A binder for this site on human COQ4, a mitochondrial protein of ubiquinone biosynthesis, faces a mixed chemical problem. Charged side chains lie among nonpolar groups and exposed backbone, and any polar group that loses its water on binding needs a new partner. The binder here is a nanobody, numbered sequentially along the chain shown. All structures and binding outcomes that follow are computed, and none is measured at the bench.

Target sequence: SDGAGPLYSHHLPTSPLQKGLLAAGSAAMALYNPYRHDMVAVLGETTGHRTLKVLRDQMRRDPEGAQILQERPRISTSTLDLGKLQSLPEGSLGREYLRFLDVNRVSPDTRAPTRFVDDEELAYVIQRYREVHDMLHTLLGMPTNILGEIVVKWFEAVQTGLPMCILGAFFGPIRLGAQSLQVLVSELIPWAVQNGRRAPCVLNLYYERRWEQSLRALREELGITAPPMHVQGLA

Starting nanobody: EVQLVESGGGLVQAGGSLRLSCAASGFTFSTYDMDWYRQAPGKQRVVVASIWNGGSTKYSNSVKGRFTISRDNAKNTVYLQMNSLKPEDTAVYYCAANKDTYISGWGEDYWGQGTQVTVSS

Folding the sequences together gives this model.
């Protein structure tokens, strides 16, 4: 039995067998419909415990990462001042994040609270990863179409090691046509892996304090290079 | 029409100083990041100093401590103050402007024509 009771606001204690069933079911549902963000969330929460510990430990050793863990900032519809971000100059991180949202017709992530992680601090780490995901799209210049999501998943798999990112990276391409798959394998995966290895841990960046920062300066700070092609016309 | 016009180059003795200016027109200067490049004879063009639209600066190791980049958004002008000049600083100096967006970037949007700086020994 999970016996511990709730460890944080929305915690649902589960047995190892229950976690296995949730992981398998959520993986199947996310593969069937990759826009099931709730299933991707369940998958990440039920499979990531050990990797989340590694990520948390490295965040503690980084001064900016430690500050994030202490202050617990959130990036969501309820915490963002969209008017302020709109007022920032073009080319700033905040303004280009809004451009990403607008071009891809998405809103800031207000996904369901973390439920199945059995540690309060690790629950924040996976929540932070999910909220930061759109920043990675902005930094990498990737759209939210199937190909763009796979490329970002390869970057995230290298950066985080999270099982859900690894599974998404390897199994996401099943939905691609042959031409897109060839471009993915020959050009985009090498680019994503190289950038993921070169960049410092992107979870250690306090994005809420960097809205005014030039996007170019941030890309240079992280060592992020130009994608080999525009992905928006492919998929 | 976008223009970047460099001025202030010339011949100077080693140890001397020059101040380069780059006047910009045809775009919203205050939203752009600005770079100074130089190209020595027979060499590739390399960046020597950068100033972001928010005012942060970066310098190449070869000029750090000797060169200072600055900008005046009211005058649409970027400057490069070059002190303690060495013969190795002899090059054509170029002003460039760029702005990254979510979709694009990683390059320079506009280039000036360049101004010659010659440092005699």
């Amino acid at each position: 039995s999970d016996g511990a009771g709730p460890l944080y606001s929305h915690h649902l204690p589960t047995s190892p067998l229950q976690k296995g069933l949730l992981a398998a079911g959520s993986a199947a549902m996310a593969l069937y419909n990759p826009y099931r963000h709730d299933m991707v969330a369940v998958l990440g929460e039920t499979t990531g415990h050990r990797t989340l510990k590694v990520l948390r430990d490295q965040m503690r050793r980084d001064p900016e990462g430690a500050q994030i863990l202490q202050e617990r900032p959130r990036i969501s519809t309820s915490t963002l001042d969209l008017g302020k971000l709109q007022s920032l100059p073009e080319g700033s991180l905040g303004r280009e994040y809004l451009r990403f949202l607008d071009v891809n017709r998405v809103s800031p992530d207000t996904r369901a609270p973390t439920r199945f992680v059995d540690d309060e601090e690790l629950a924040y780490v996976i929540q932070r990863y999910r909220e930061v995901h759109d920043m990675l799209h902005t930094l990498l210049g990737m759209p939210t179409n199937i190909l763009g999501e796979i490329v970002v998943k390869w970057f995230e798999a290298v950066q985080t090691g999270l099982p859900m990112c690894i599974l998404g990276a390897f199994f996401g391409p099943i939905r691609l046509g042959a031409q897109s798959l060839q471009v993915l394998v020959s050009e985009l995966i090498p680019w994503a892996v190289q950038n993921g290895r070169r960049a410092p841990c992107v979870l250690n960046l306090y994005y809420e304090r960097r809205w005014e920062q030039s996007l170019r300066a941030l890309r240079e700070e992280l060592g992020i290079t130009a994608p080999p092609m525009h992905v928006q016309g492919l998929a | 029409e976008v223009q970047l016009v460099e001025s202030g180059g010339g011949l100077v003795q080693a140890g001397g100083s020059l101040r380069l200016s780059c006047a910009a027109s045809g775009f919203t200067f205050s939203t752009y990041d600005m770079d100074w490049y130089r190209q020595a004879p027979g060499k590739q063009r390399v960046v020597v100093a950068s100033i972001w639209n928010g005012g942060s600066t970066k310098y190449s190791n070869s000029v750090k401590g000797r060169f200072t980049i600055s900008r005046d958004n009211a005058k649409n002008t970027v400057y490069l103050q070059m002190n303690s000049l060495k013969p190795e600083d002899t090059a054509v100096y170029y002003c460039a402007a760029n702005k990254d967006t979510y979709i694009s970037g990683w390059g320079e949007d506009y280039w000036g024509q360049g101004t010659q700086v010659t440092v005699s020994s």

Most starting contacts come from the nanobody's third binding loop, CDR3, which touches target residues including E90, R216 and R219. Binder D33 in CDR1 and W52 in CDR2 hydrogen-bond to target S214. Each trial modifies the best design so far and is compared with it, and only improvements are carried forward.

Trial 1 makes the replacement Y102→L, and predicted affinity decreases. This CDR3 tyrosine lies against a broad target patch that includes F100, V103, H137 and T138, and it hydrogen-bonds to target N104 and the backbone of M142. The leucine variant cannot be placed reliably on the target. Leucine is nonpolar but lacks the ring and hydroxyl, suggesting that hydrophobicity alone is insufficient here.

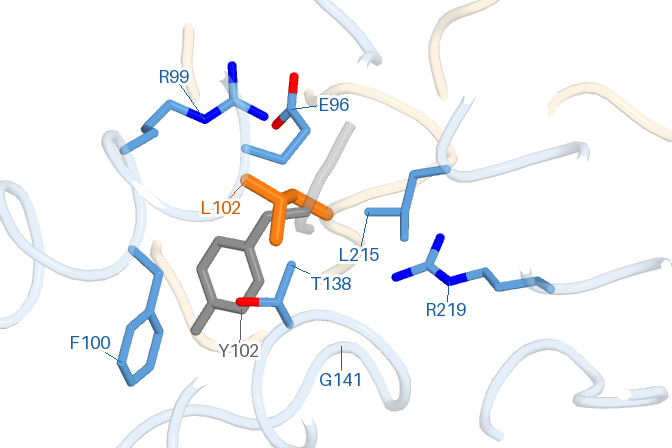
Y102→L is shown near target E96, R99, F100 and T138, with the old side chain gray, the new one orange and target residues blue. Dashes in these pictures mark polar contacts in a single prediction; a bond that most other predictions lack is treated as absent in the text.

In trial 2, T31→S + K99→R gives stronger predicted binding. Binder position 31, in CDR1, only grazes target P89 and E90 with either residue. In CDR3, arginine keeps lysine's packing against target E90 and G91 and its salt bridge to E90, while binder T101 loses its packing against target E96. These contacts do not explain the gain or assign it to either replacement. Both are carried forward.

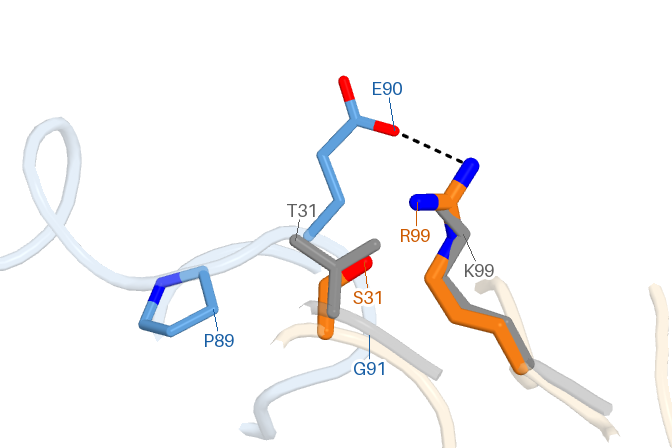
T31→S + K99→R is shown beside target P89, E90 and G91.

Trial 3 tests S31→Y + R99→K, and predicted binding is far weaker. A bulky ring replaces a small side chain at the interface edge, and lysine replaces the arginine paired with target E90. No dependable bound arrangement emerges, so crowding at position 31 and loss of the arginine both remain possible causes.

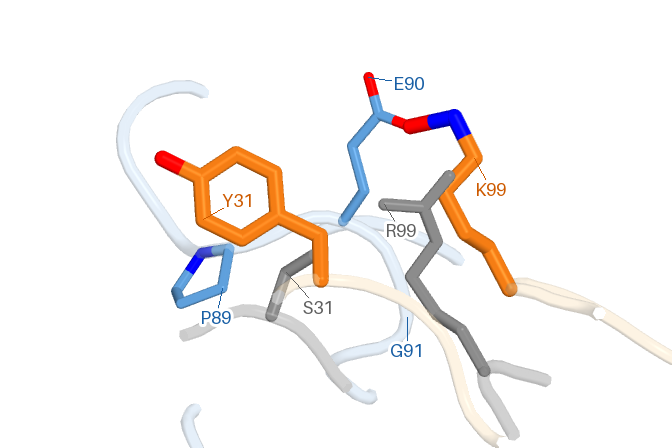
S31→Y + R99→K appears with target P89, E90 and G91.

With R99→K + D100→S in trial 4, predicted affinity decreases sharply. Binder D100, in CDR3, rests against target L215 and R216 and forms a salt bridge with R219. The variant's contacts are uncertain, but neutral serine cannot supply that charge pairing. This plausibly contributes, although the accompanying lysine prevents a clean attribution.

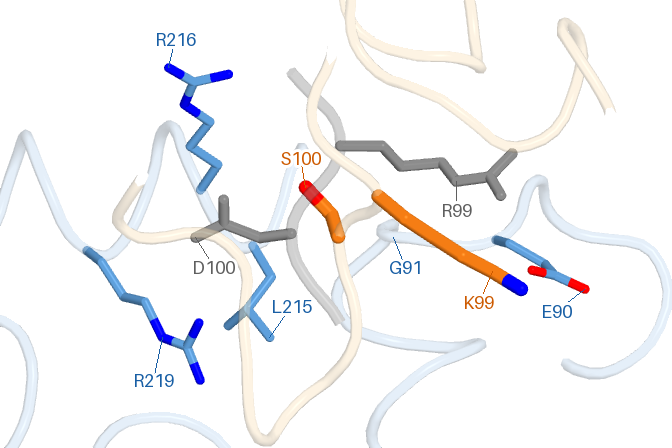
R99→K + D100→S is drawn with target E90, G91, L215, R216 and R219.

Trial 5 introduces N98→R, which makes predicted binding much weaker. In the best design so far, this CDR3 asparagine sits against target R216. Arginine would bring extra length and a positive charge next to another positive group. Crowding and repulsion are reasonable inferences, though the modelled complex is too uncertain to confirm them.

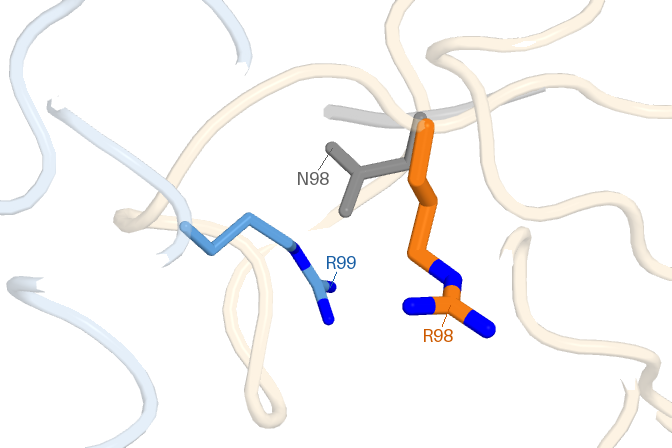
N98→R is shown near target R99, with the old binder laid onto the new pose.

For trial 6 the replacements are S50→T + R99→K, and predicted affinity decreases greatly. Binder S50, in CDR2, has no consistent target contact at this stage, whereas binder R99 pairs with target E90. The variant finds no well-defined position on the target. Threonine's added methyl could disturb neighbouring binder residues, but its effect cannot be separated from the lysine's.

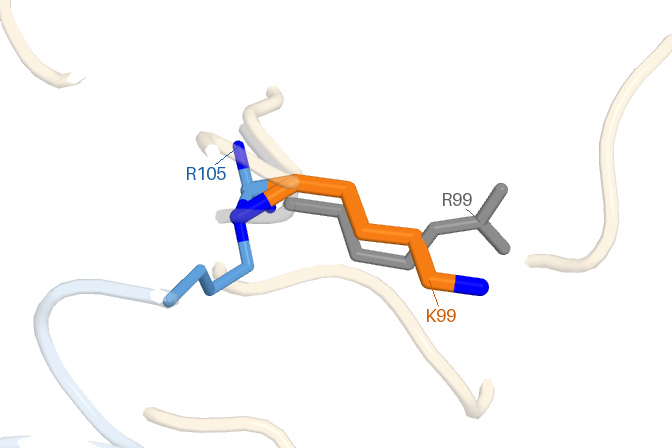
R99→K is shown near target R105, with the old binder superimposed on the new pose.

Trial 7 combines R99→K + T101→N, and predicted binding is far weaker. Binder T101, in CDR3, makes a backbone hydrogen bond with target R219, which asparagine could in principle retain, but the new contacts are unresolved. Trials 3, 4, 6 and 7 all restore lysine at binder position 99, hinting that arginine's broader charged group suits target E90 better. None tests that replacement alone, however, and lysine does form the salt bridge in the starting design.

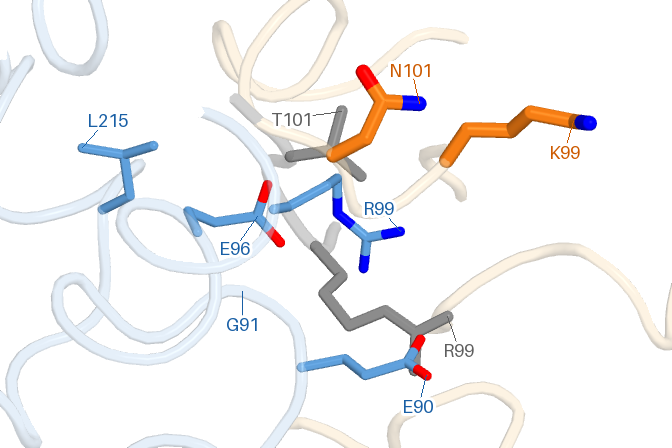
R99→K + T101→N appears with target E90, G91, E96, R99 and L215.

Trial 8 makes N98→S, and predicted affinity increases. In the best design so far, the asparagine lies against target R216 without the hydrogen bond it makes in the starting design. Serine both touches R216 and hydrogen-bonds to it. Its shorter side chain may place an oxygen more comfortably beside the arginine. S98 is carried forward with S31 and R99.

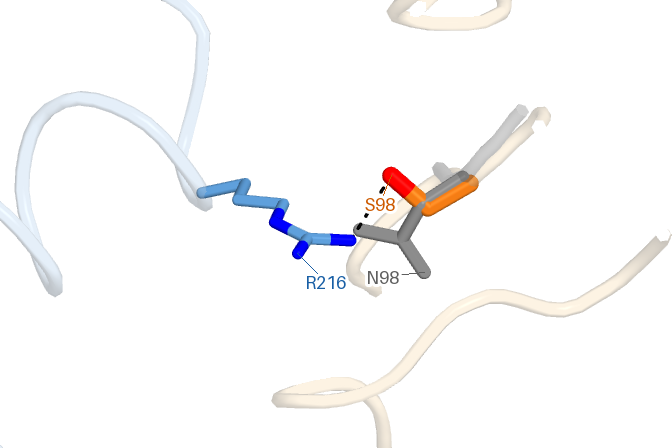
N98→S is shown beside target R216.

In trial 9, D100→Y leaves predicted binding much weaker. Tyrosine removes the negative charge paired with target R219 and puts a large ring where aspartate fits against L215 and R216. No trustworthy new contacts are available, but this single replacement suggests that the position needs aspartate's charge, its compactness or both.

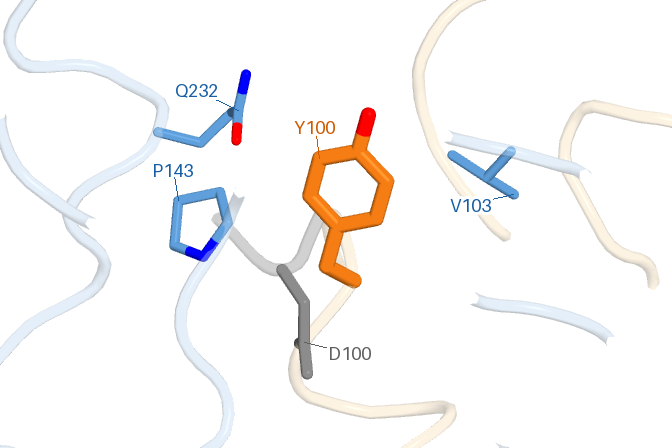
D100→Y is drawn near target V103, P143 and Q232, with the old binder laid onto the new pose.

Trial 10 pairs W52→L + I103→H, and predicted affinity decreases steeply. Binder W52 covers target S214 and A217, while I103 in CDR3 only brushes target V103, H230 and Q232. The variant has no clear binding geometry. Loss of the broad aromatic surface is a plausible cause, but the more polar histidine may also contribute.

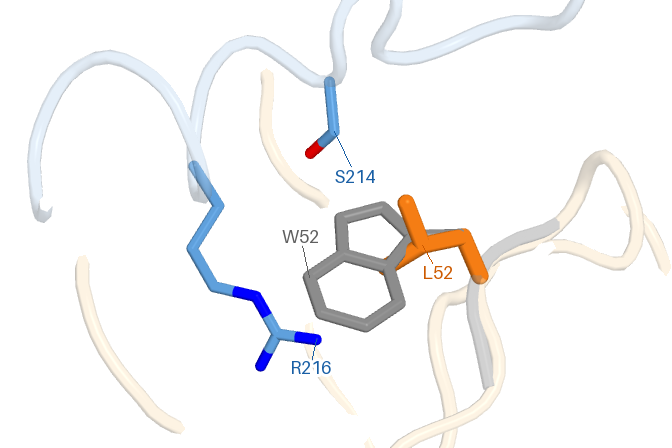
W52→L appears near target S214 and R216, with the old binder superimposed on the new pose.

With W52→Y + N53→T in trial 11, predicted binding is far stronger. Whereas tryptophan lies against target S214 and A217, tyrosine meets R216, A217 and E220 and hydrogen-bonds to E220. Its CDR2 neighbour at position 53 stays peripheral, keeping a faint contact with target S214 and losing one with E90.

Elsewhere, binder S50 gains a hydrogen bond to target R216, and binder K58 gains a salt bridge to target E220. In exchange, R216 loses its packing with binder S98 and its salt bridge with binder E108. CDR2 appears to settle into a better polar match with this target helix, although neither replacement is tested alone. Both are carried forward.

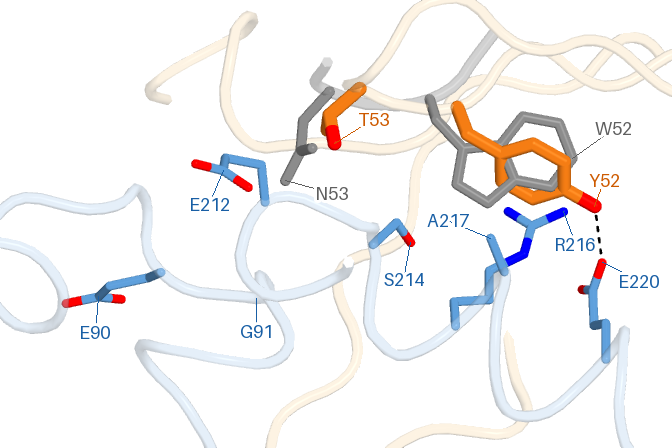
W52→Y + N53→T is shown with target residues including S214, R216, A217 and E220.

Trial 12 tests D100→R, and predicted affinity decreases sharply. The replacement turns the negative partner of target R219 into a long, positive side chain, with target R216 also nearby. Repulsion is likely, though the variant's placement is unreliable. Serine, tyrosine and arginine differ widely in size, but all lack the carboxylate, which points to charge as an important feature here.

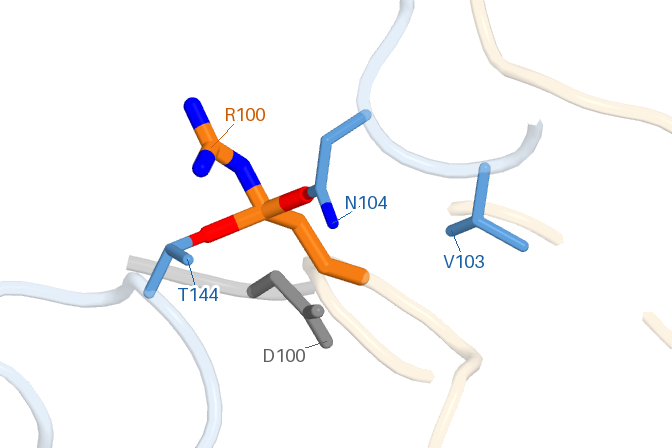
D100→R is drawn near target V103, N104 and T144, with the old binder laid onto the new pose.

Trial 13 introduces S98→Y, and predicted binding becomes much weaker. Tyrosine rests against target R216 but loses serine's hydrogen bond. R216 also loses its hydrogen bond with binder S50 and its packing with Y52, and binder Y102 parts from target H137. New contacts from binder S104 to target H230 and from W106 to target L140 evidently do not compensate. The large ring probably disrupts the network around R216.

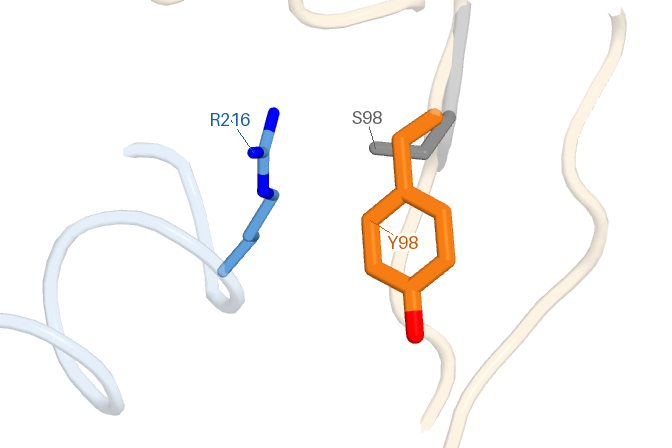
S98→Y is shown beside target R216.

In trial 14, W106→M brings a large decrease in predicted affinity. At this CDR3 position, methionine still lies against target R219, T225, A226 and P227, but it cannot reproduce the hydrogen bond from tryptophan's ring NH to the backbone of target I224. Binder I103 gains a backbone hydrogen bond with target H230. Meanwhile, binder Y52 loses its packing with target R216, and Y102 loses its packing with H137 and its backbone hydrogen bond with R219. The rigid indole may therefore help position the wider interface.

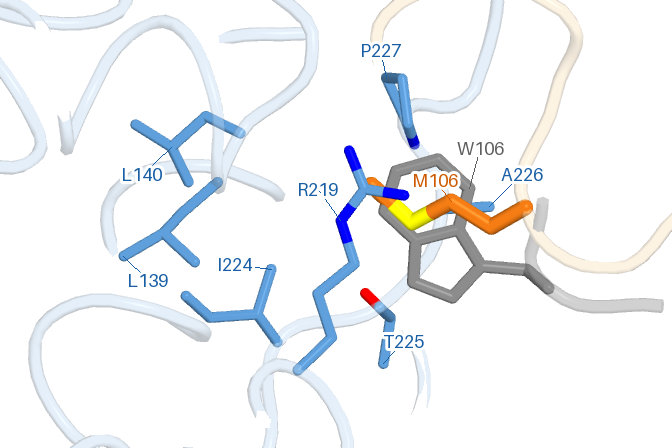
W106→M appears with target residues including R219, I224, T225, A226 and P227.

Trial 15 combines T53→N + S98→P, and predicted binding is far weaker. Binder T53 only skims target S214, whereas S98 hydrogen-bonds to target R216. Proline removes the hydroxyl and constrains the backbone at the base of CDR3, making it the likelier cause. With paired replacements and no credible model of the complex, that remains an inference.

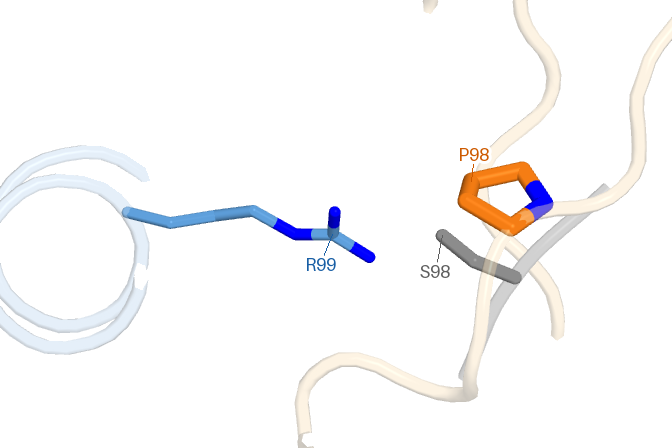
S98→P is shown near target R99, with the old binder superimposed on the new pose.

The best design overall comes from trial 11. It carries T31→S + W52→Y + N53→T + N98→S + K99→R, and its predicted binding is far stronger than that of the starting nanobody.

Final nanobody: EVQLVESGGGLVQAGGSLRLSCAASGFTFSSYDMDWYRQAPGKQRVVVASIYTGGSTKYSNSVKGRFTISRDNAKNTVYLQMNSLKPEDTAVYYCAASRDTYISGWGEDYWGQGTQVTVSS

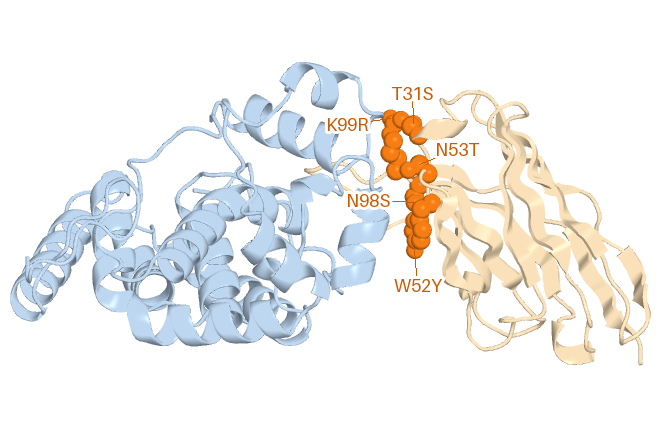
The whole final complex is shown with the target pale blue, the binder pale orange and side chains that differ from the start as orange spheres.

The predictions favor a binder that gives the target's charged groups closely fitted partners. Target R216 is met by a salt bridge from binder D35 and hydrogen bonds from S50 and S98, so position 98 is best kept small and polar. Binder D100 supplies a compact negative partner for target R219. Arginine appears preferable at binder position 99, opposite target E90, though the evidence comes only from paired replacements. Binder Y52 and K58 together engage target E220.

They also favor aromatic side chains that both pack and hydrogen-bond: tyrosine at binder positions 52 and 102, and tryptophan at 106. Binder S31 and T53 sit at the margin, and their individual contributions are unresolved. The changes to avoid, on these predictions, are bulky residues and probably proline at 98, removal or reversal of the charge at 100, and replacement of the interface aromatics with side chains that offer only nonpolar surface.